# Mutations in a minibinder against a bacterial antibiotic acetyltransferase

The target is a bacterial antibiotic acetyltransferase.

Target sequence: MLLKEYLKRWMWFKKKVKVMPGTIINGNTTIGFNSYVGYNCIISWSTIGNYVSIANNVNIGHGEHLTNDISTNVFFYKDKSVLTQLPIVIEDDVWIGTGAIILRGLKVGRGAIIGAGAVVTKDVPPYAIVVGVPARILRYRFDSSCILNIEKTSWWNLDVDEANKVIEKLREENIE

Starting binder: SVNLSEAEIALLREMLKDYSEHMAKVARAIKEAESAEKRQALIDDYDYVRDLFNPVLALYRASQ

Predicted structure:
């Protein structure tokens, strides 16, 4: 138990992942390299990509109860395995603002931005900015041709130095 | 006292080797920092990594 915790810390260190104090990372959650998780988060059953930035007090994958049975109490559920299903995917280069809540079974697309305090109840398209309760698309970061050019590079799979070179080239191309 | 297997002690040594190498590198970078902003970011990293590995170091010392 104790050695497993130290192995997790060592793995995060080697991947250049920071997980700040007060944050609880539950179960089979994985975090990609160069990602940051702020203070006092609760993150369960999530696959988190590379270069993800999660601010403070974020809740991802909180348990949910059935809404279509006579009772909402798990005491009466015929199949309690529903409480642990519906994994979450947070793709690369996502930024999640302070106090956001992301429900189970959702995919947050690469490069998306989740506004502070937003409650995400549906999948978020790549490069979308969503805000509010329930979260709605405010806008996209780029037009579709720019997104296509960024996606062709796969820059989020590179180390910081190589990624920076690719990003600089993309900046030059998109200024035109 | 703390009794760890030889394999567990070896694993802690590998963790602490990575830690020691990182801390030496960051300490050197702090001395050479070109701005107060860059220096503070390096100090913050130093403090984070120290806190991350302090329990590992304590366990290793207790096992010797």
């Amino acid at each position: 138990m104790l050695l497993k915790e130290y192995l997790k810390r060592w793995m995060w260190f080697k991947k250049k992942v920071k997980v700040m104090p007060g944050t609880i990372i539950n179960g089979n959650t994985t975090i990609g390299f160069n990602s940051y998780v702020g203070y006092n988060c609760i993150i369960s059953w999530s696959t988190i990509g590379n270069y993800v930035s999660i601010a403070n007090n974020v809740n991802i994958g909180h348990g949910e109860h059935l809404t279509n049975d006579i009772s909402t109490n798990v005491f009466f559920y015929k199949d309690k395995s529903v409480l642990t299903q519906l994994p979450i995917v947070i793709e690369d280069d996502v930024w999640i603002g302070t106090g956001a809540i992301i429900l189970r079974g959702l995919k947050v697309g690469r490069g998306a931005i989740i506004g502070a305090g937003a409650v995400v109840t549906k999948d978020v398209p790549p490069y979308a900015i969503v805000v509010g309760v329930p979260a709605r698309i405010l806008r996209y970061r780029f037009d579709s041709s720019c997104i296509l050019n960024i996606e062709k590079t796969s820059w989020w799979n590179l180390d910081v130095d190589e990624a920076n070179k690719v990003i600089e080239k993309l900046r030059e191309e998109n200024i035109e | 006292s703390v009794n760890l297997s030889e394999a567990e002690i070896a694993l802690l040594r590998e963790m602490l080797k990575d830690y020691s190498e990182h801390m030496a590198k960051v300490a050197r970078a702090i001395k050479e920092a070109e701005s107060a902003e860059k220096r503070q970011a390096l100090i913050d990293d130093y403090d984070y990594v120290r806190d991350l590995f302090n329990p590992v170091l304590a366990l290793y010392r207790a096992s010797q």

All structures and outcomes here are computed predictions, not laboratory measurements.

## Trial 1: K38T/A41M

K38T/A41M is superior by the score to the starting design. Both positions lie on binder helix 2, and neither keeps a contact with the target before or after, so the interface does not explain the gain. Both mutations carry forward into the reference, the best design so far, on which each trial is built and against which it is judged.

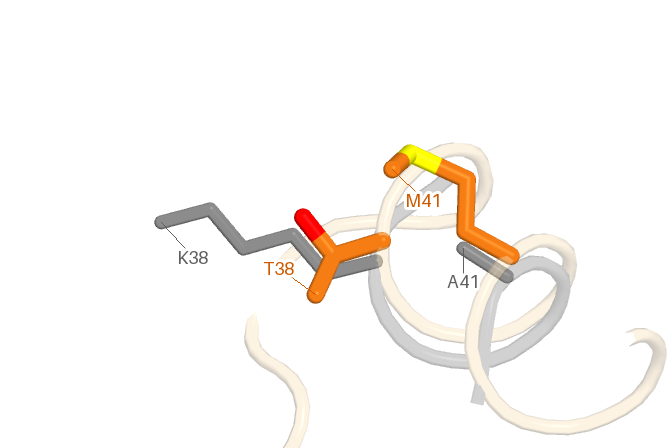
K38T/A41M, with old side chains in gray and new ones in orange; target residues, blue in close-ups, are too distant to appear here. In every panel, a dashed line is a polar contact in that particular model; the text goes by what most predictions agree on, which may be fewer bonds.

## Trial 2: E14K/M15P

With E14K/M15P, computed binding goes down sharply, and the pair is dropped. On helix 1 of the reference, E14 rests against target W10, and M15 against target Y6, L7 and W10. The lysine has no lasting contact, and the proline only grazes L7 and W10. The binder shifts, losing the hydrogen bond from its D18 to target W10. Proline probably distorts the helix, though the charge reversal may also contribute.

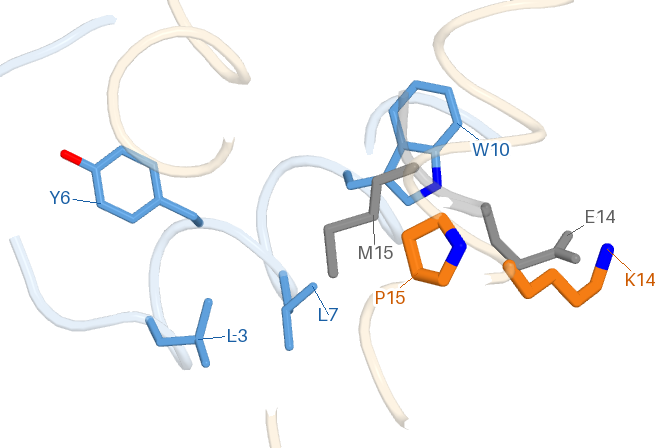
E14K/M15P with target L3, Y6, L7 and W10.

## Trial 3: A10N

A10N is predicted to be harmless but brings no gain, so the reference keeps alanine. Neither side chain at this helix 1 position engages the target, which may be why the added polarity matters little.

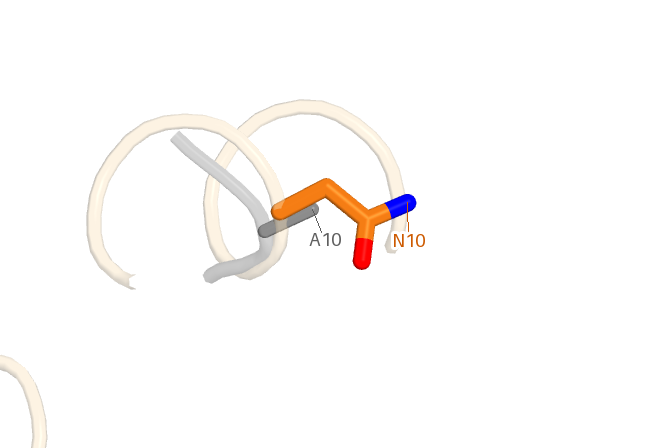
A10N, with no target residue near enough to draw.

## Trial 4: E14Y

Predicted binding is weaker with E14Y, which is not kept. Tyrosine lies against target W10 as glutamate does, and binder D18 gains a salt bridge to target K14. These contacts do not account for the decline, but an extra aromatic ring beside the tryptophan is evidently no automatic benefit.

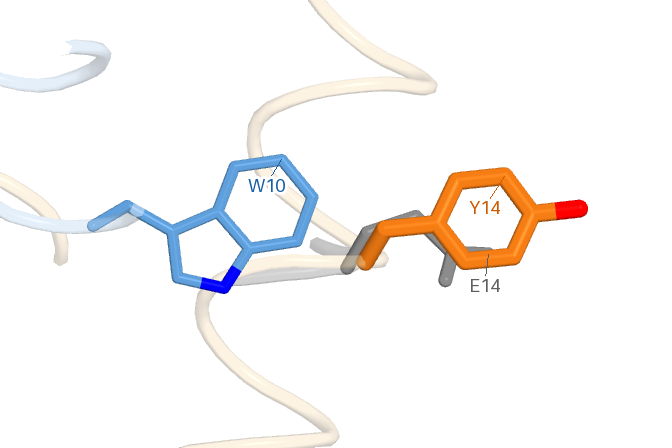
E14Y beside target W10.

## Trial 5: L12W/L52Y

L12W/L52Y is far inferior by the score and is discarded. In the reference, binder L12 on helix 1 just brushes target L3, while L52 on helix 2 sits against target R9 and F13. The variant cannot be placed reliably on the target. Larger rings may crowd the interface, but either mutation could be responsible.

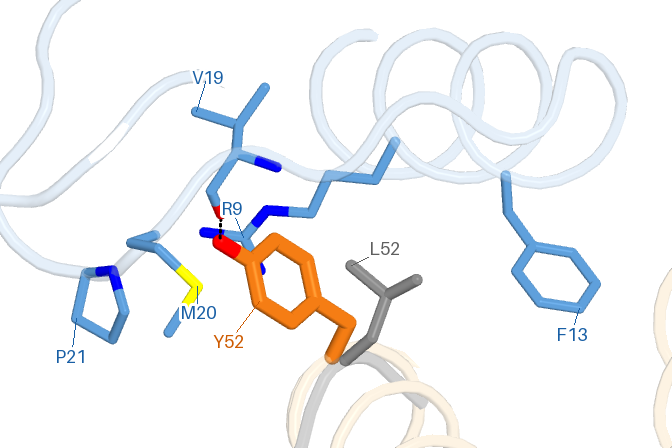
L52Y with target R9, F13, V19, M20 and P21.

## Trial 6: K17R

K17R leaves computed binding essentially unchanged, and the reference stands. The swap preserves a positive charge on binder helix 1, and neither residue makes a persistent target contact.

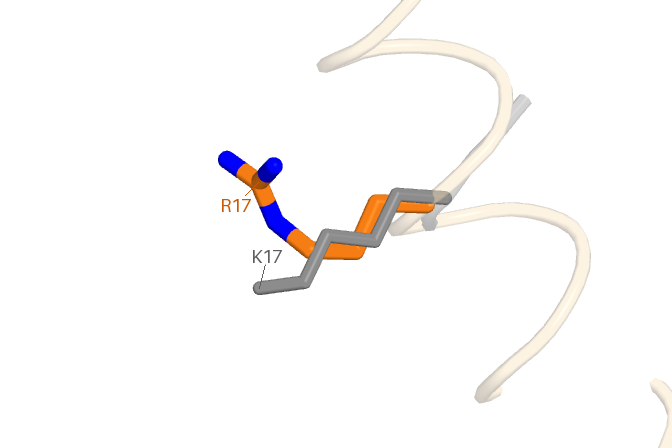
K17R, with no target residue within drawing range.

## Trial 7: L12D/F53V

L12D/F53V is predicted to be very harmful and is rejected. Binder F53, on helix 2, meets the rings of target W10 and F13 in the reference, whereas the variant has no dependable binding geometry. Valine may leave a gap beside those rings, and aspartate puts a charge near the nonpolar target L3. The two effects cannot be separated.

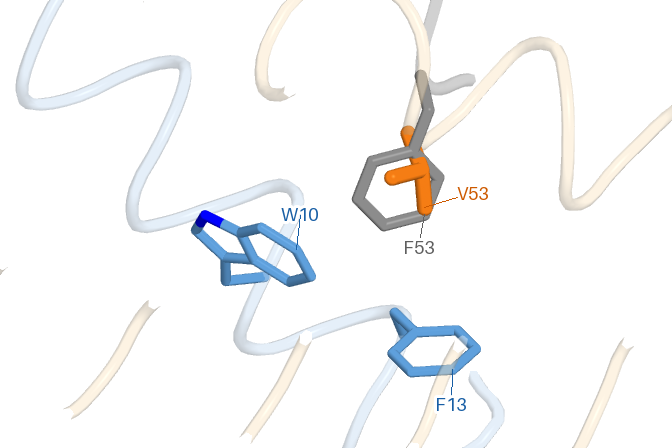
F53V with target W10 and F13.

## Trial 8: M15L/Y48F

M15L/Y48F makes predicted binding much weaker, so neither mutation stays. Binder Y48, on helix 2, lies against target K18 and M20 and hydrogen-bonds to the backbone of target V19. Phenylalanine lacks the hydroxyl for such a bond, and branched leucine may fit target Y6, L7 and W10 less well than flexible methionine. The variant's placement is uncertain, leaving both explanations tentative.

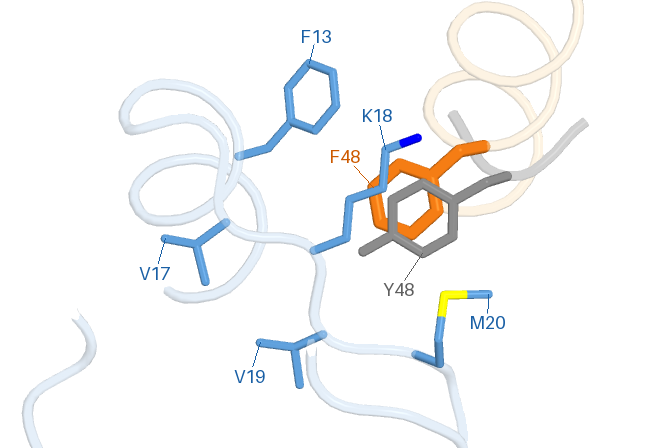
Y48F with target F13, V17, K18, V19 and M20.

## Trial 9: Y48W

Y48W is inferior by the score, and tyrosine remains. Tryptophan keeps the packing with target K18 and M20 and the hydrogen bond to the V19 backbone, so the contacts offer no clear cause. The larger ring may make the same interactions with poorer geometry.

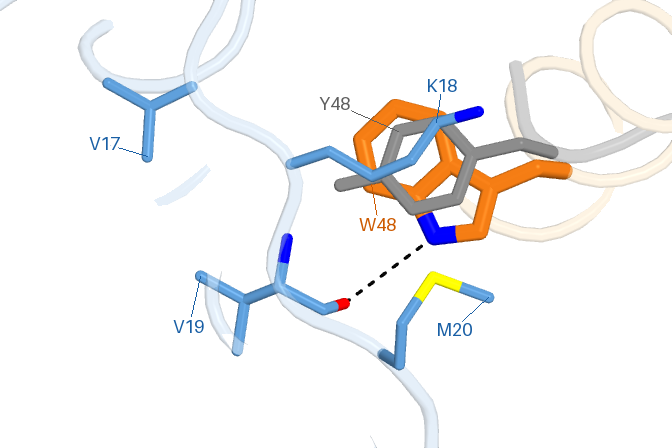
Y48W with target V17, K18, V19 and M20.

## Trial 10: M15E

Computed binding goes down steeply with M15E, and the reference is retained. Glutamate still touches target L7, hydrogen-bonds to target W10 and forms a salt bridge with target K14, but it loses methionine's contact with target Y6. The binder moves, and its E8, E14 and L52 lose their packing against target L3, W10 and F13, respectively. New polar bonds apparently cannot replace methionine's fit in this largely hydrophobic patch.

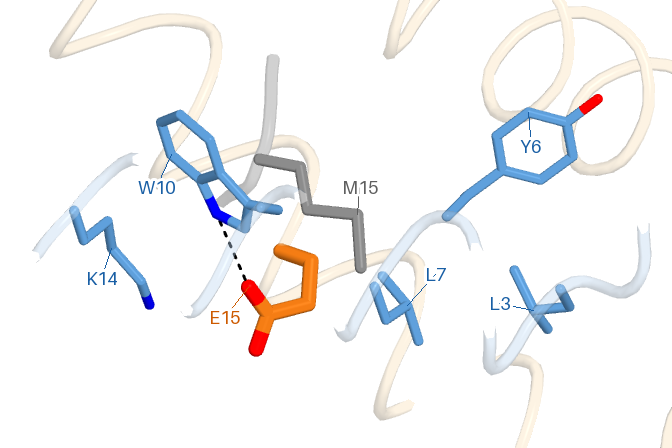
M15E with target L3, Y6, L7, W10 and K14.

## Trial 11: D45W

D45W is predicted to be strongly harmful and is set aside. Binder D45, on helix 2, forms a salt bridge with K18 in a target loop. With tryptophan, no trustworthy arrangement of the complex emerges. Loss of the charge pair is a likely cause, perhaps compounded by the added bulk.

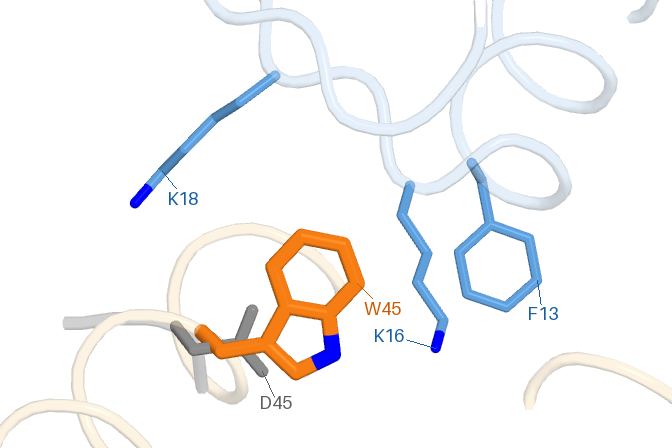
D45W with target F13, K16 and K18.

## Trial 12: M15D/Y48E

For M15D/Y48E, predicted binding is far weaker, and the reference holds. The binder's position on the target becomes uncertain. Both mutations replace a packing side chain with a shorter acid, which is probably costly to bury, whether against target L7 and W10 or beside target M20. Their individual shares are unknown.

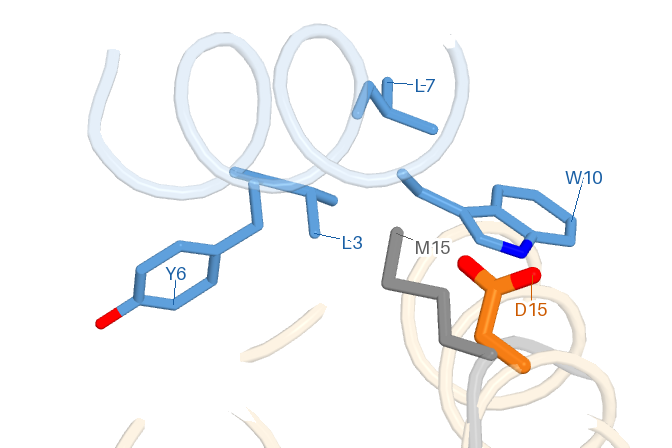
M15D, with the variant laid onto the reference pose, beside target L3, Y6, L7 and W10.

## Trial 13: M15Y

By the score, M15Y is greatly inferior, so methionine stays. Tyrosine reaches target L7 and W10 but not Y6. Binder E8 loses target L3, while binder E14 loses its packing with target W10 and D18 its hydrogen bond to that residue. New contacts, including binder H22 with target W10 and binder Y48 with target F13, do not compensate. As with glutamate, a poorer fit at this position seems to unsettle the neighbouring contacts.

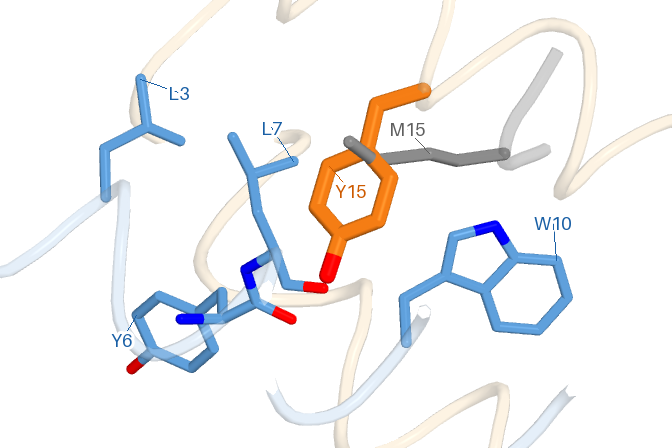
M15Y with target L3, Y6, L7 and W10.

## Trial 14: L11K/L12I

L11K/L12I sends computed binding down by a large margin and is not adopted. Binder L11, on helix 1, contacts target L7 and W10, but lysine retains only L7. Isoleucine sits more firmly against target L3 than binder L12 does. The lost tryptophan contact and the new charge near a hydrophobic surface are plausible causes, although neither mutation is tested alone.

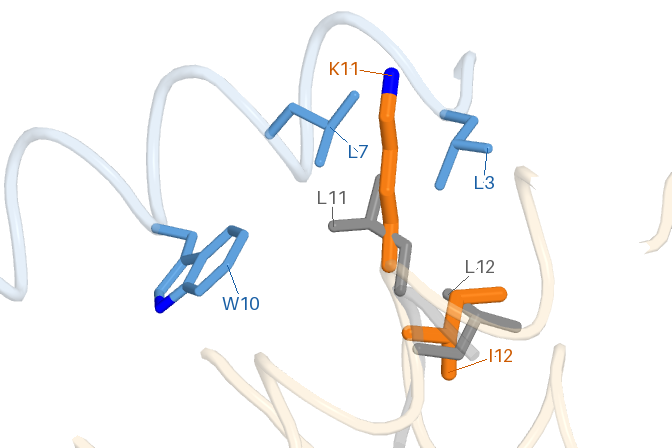
L11K/L12I with target L3, L7 and W10.

## Trial 15: L12H

Predicted binding is much stronger with L12H, which joins the reference. Leucine only skims target L3, and histidine lightly touches target L3 and Y6. The larger change is elsewhere: binder Y19 on helix 1 now packs against target W10 and F13, while binder F53 leaves both. The benefit may therefore be indirect, through rearranged aromatic packing, though histidine's faint contacts do not show how that comes about.

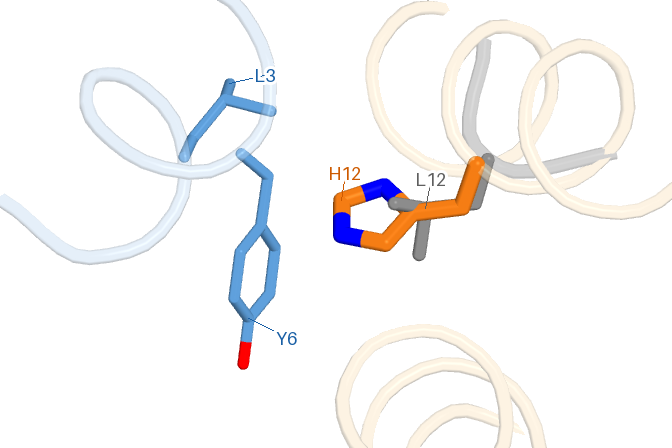
L12H with target L3 and Y6.

## Trial 16: Y48M

Y48M is predicted to be highly harmful to the new reference and is not kept. Methionine preserves packing with target K18 and M20 but loses the hydrogen bond to the V19 backbone. The salt bridge from binder D45 to target K18 also disappears. Nonpolar contact alone appears insufficient to hold this loop.

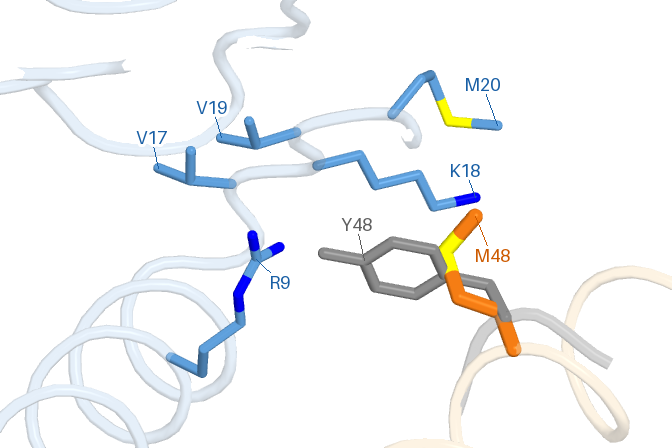
Y48M with target R9, V17, K18, V19 and M20.

## The final design: L12H/K38T/A41M

The best design overall carries L12H/K38T/A41M. It is far superior by the score to the start, and its interface is predicted with confidence.

Final binder: SVNLSEAEIALHREMLKDYSEHMAKVARAIKEAESAETRQMLIDDYDYVRDLFNPVLALYRASQ

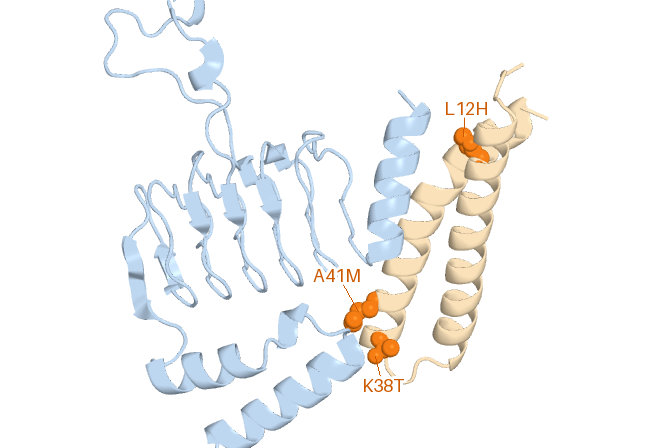
The whole final complex, with the target in pale blue, the binder in pale orange and side chains that differ from the start as orange spheres.

## What this target wants from a binder

The predictions favor close nonpolar packing along the target's helical patch of L3, Y6, L7, W10 and F13. On binder helix 1, M15 spans target Y6, L7 and W10, and flexible methionine fares much better there than glutamate or tyrosine. Binder L11, E14, D18 and Y19 surround target W10, with D18 supplying a hydrogen bond. Binder Y19, H22, V49 and L52 cover target F13, binder P55, V56 and L59 cover target Y6, and binder E8 meets target L3.

At the target's K18–M20 loop, the predictions favor an acid at binder position 45 and tyrosine at 48, which combines packing with a backbone hydrogen bond. They also favor histidine at binder position 12 and, for unexplained reasons, the T38/M41 pair. Binder positions 10 and 17 tolerate the mutations tried.

The predictions argue against replacing binder M15 or Y48, trading D45 for a bulky neutral residue, or putting tyrosine at position 14. Lysine at 11, tyrosine at 52 and valine at 53 are also suspect, though each is tested only in a pair. A new salt bridge alone is no sign of improvement, since several variants gain one while predicted binding weakens.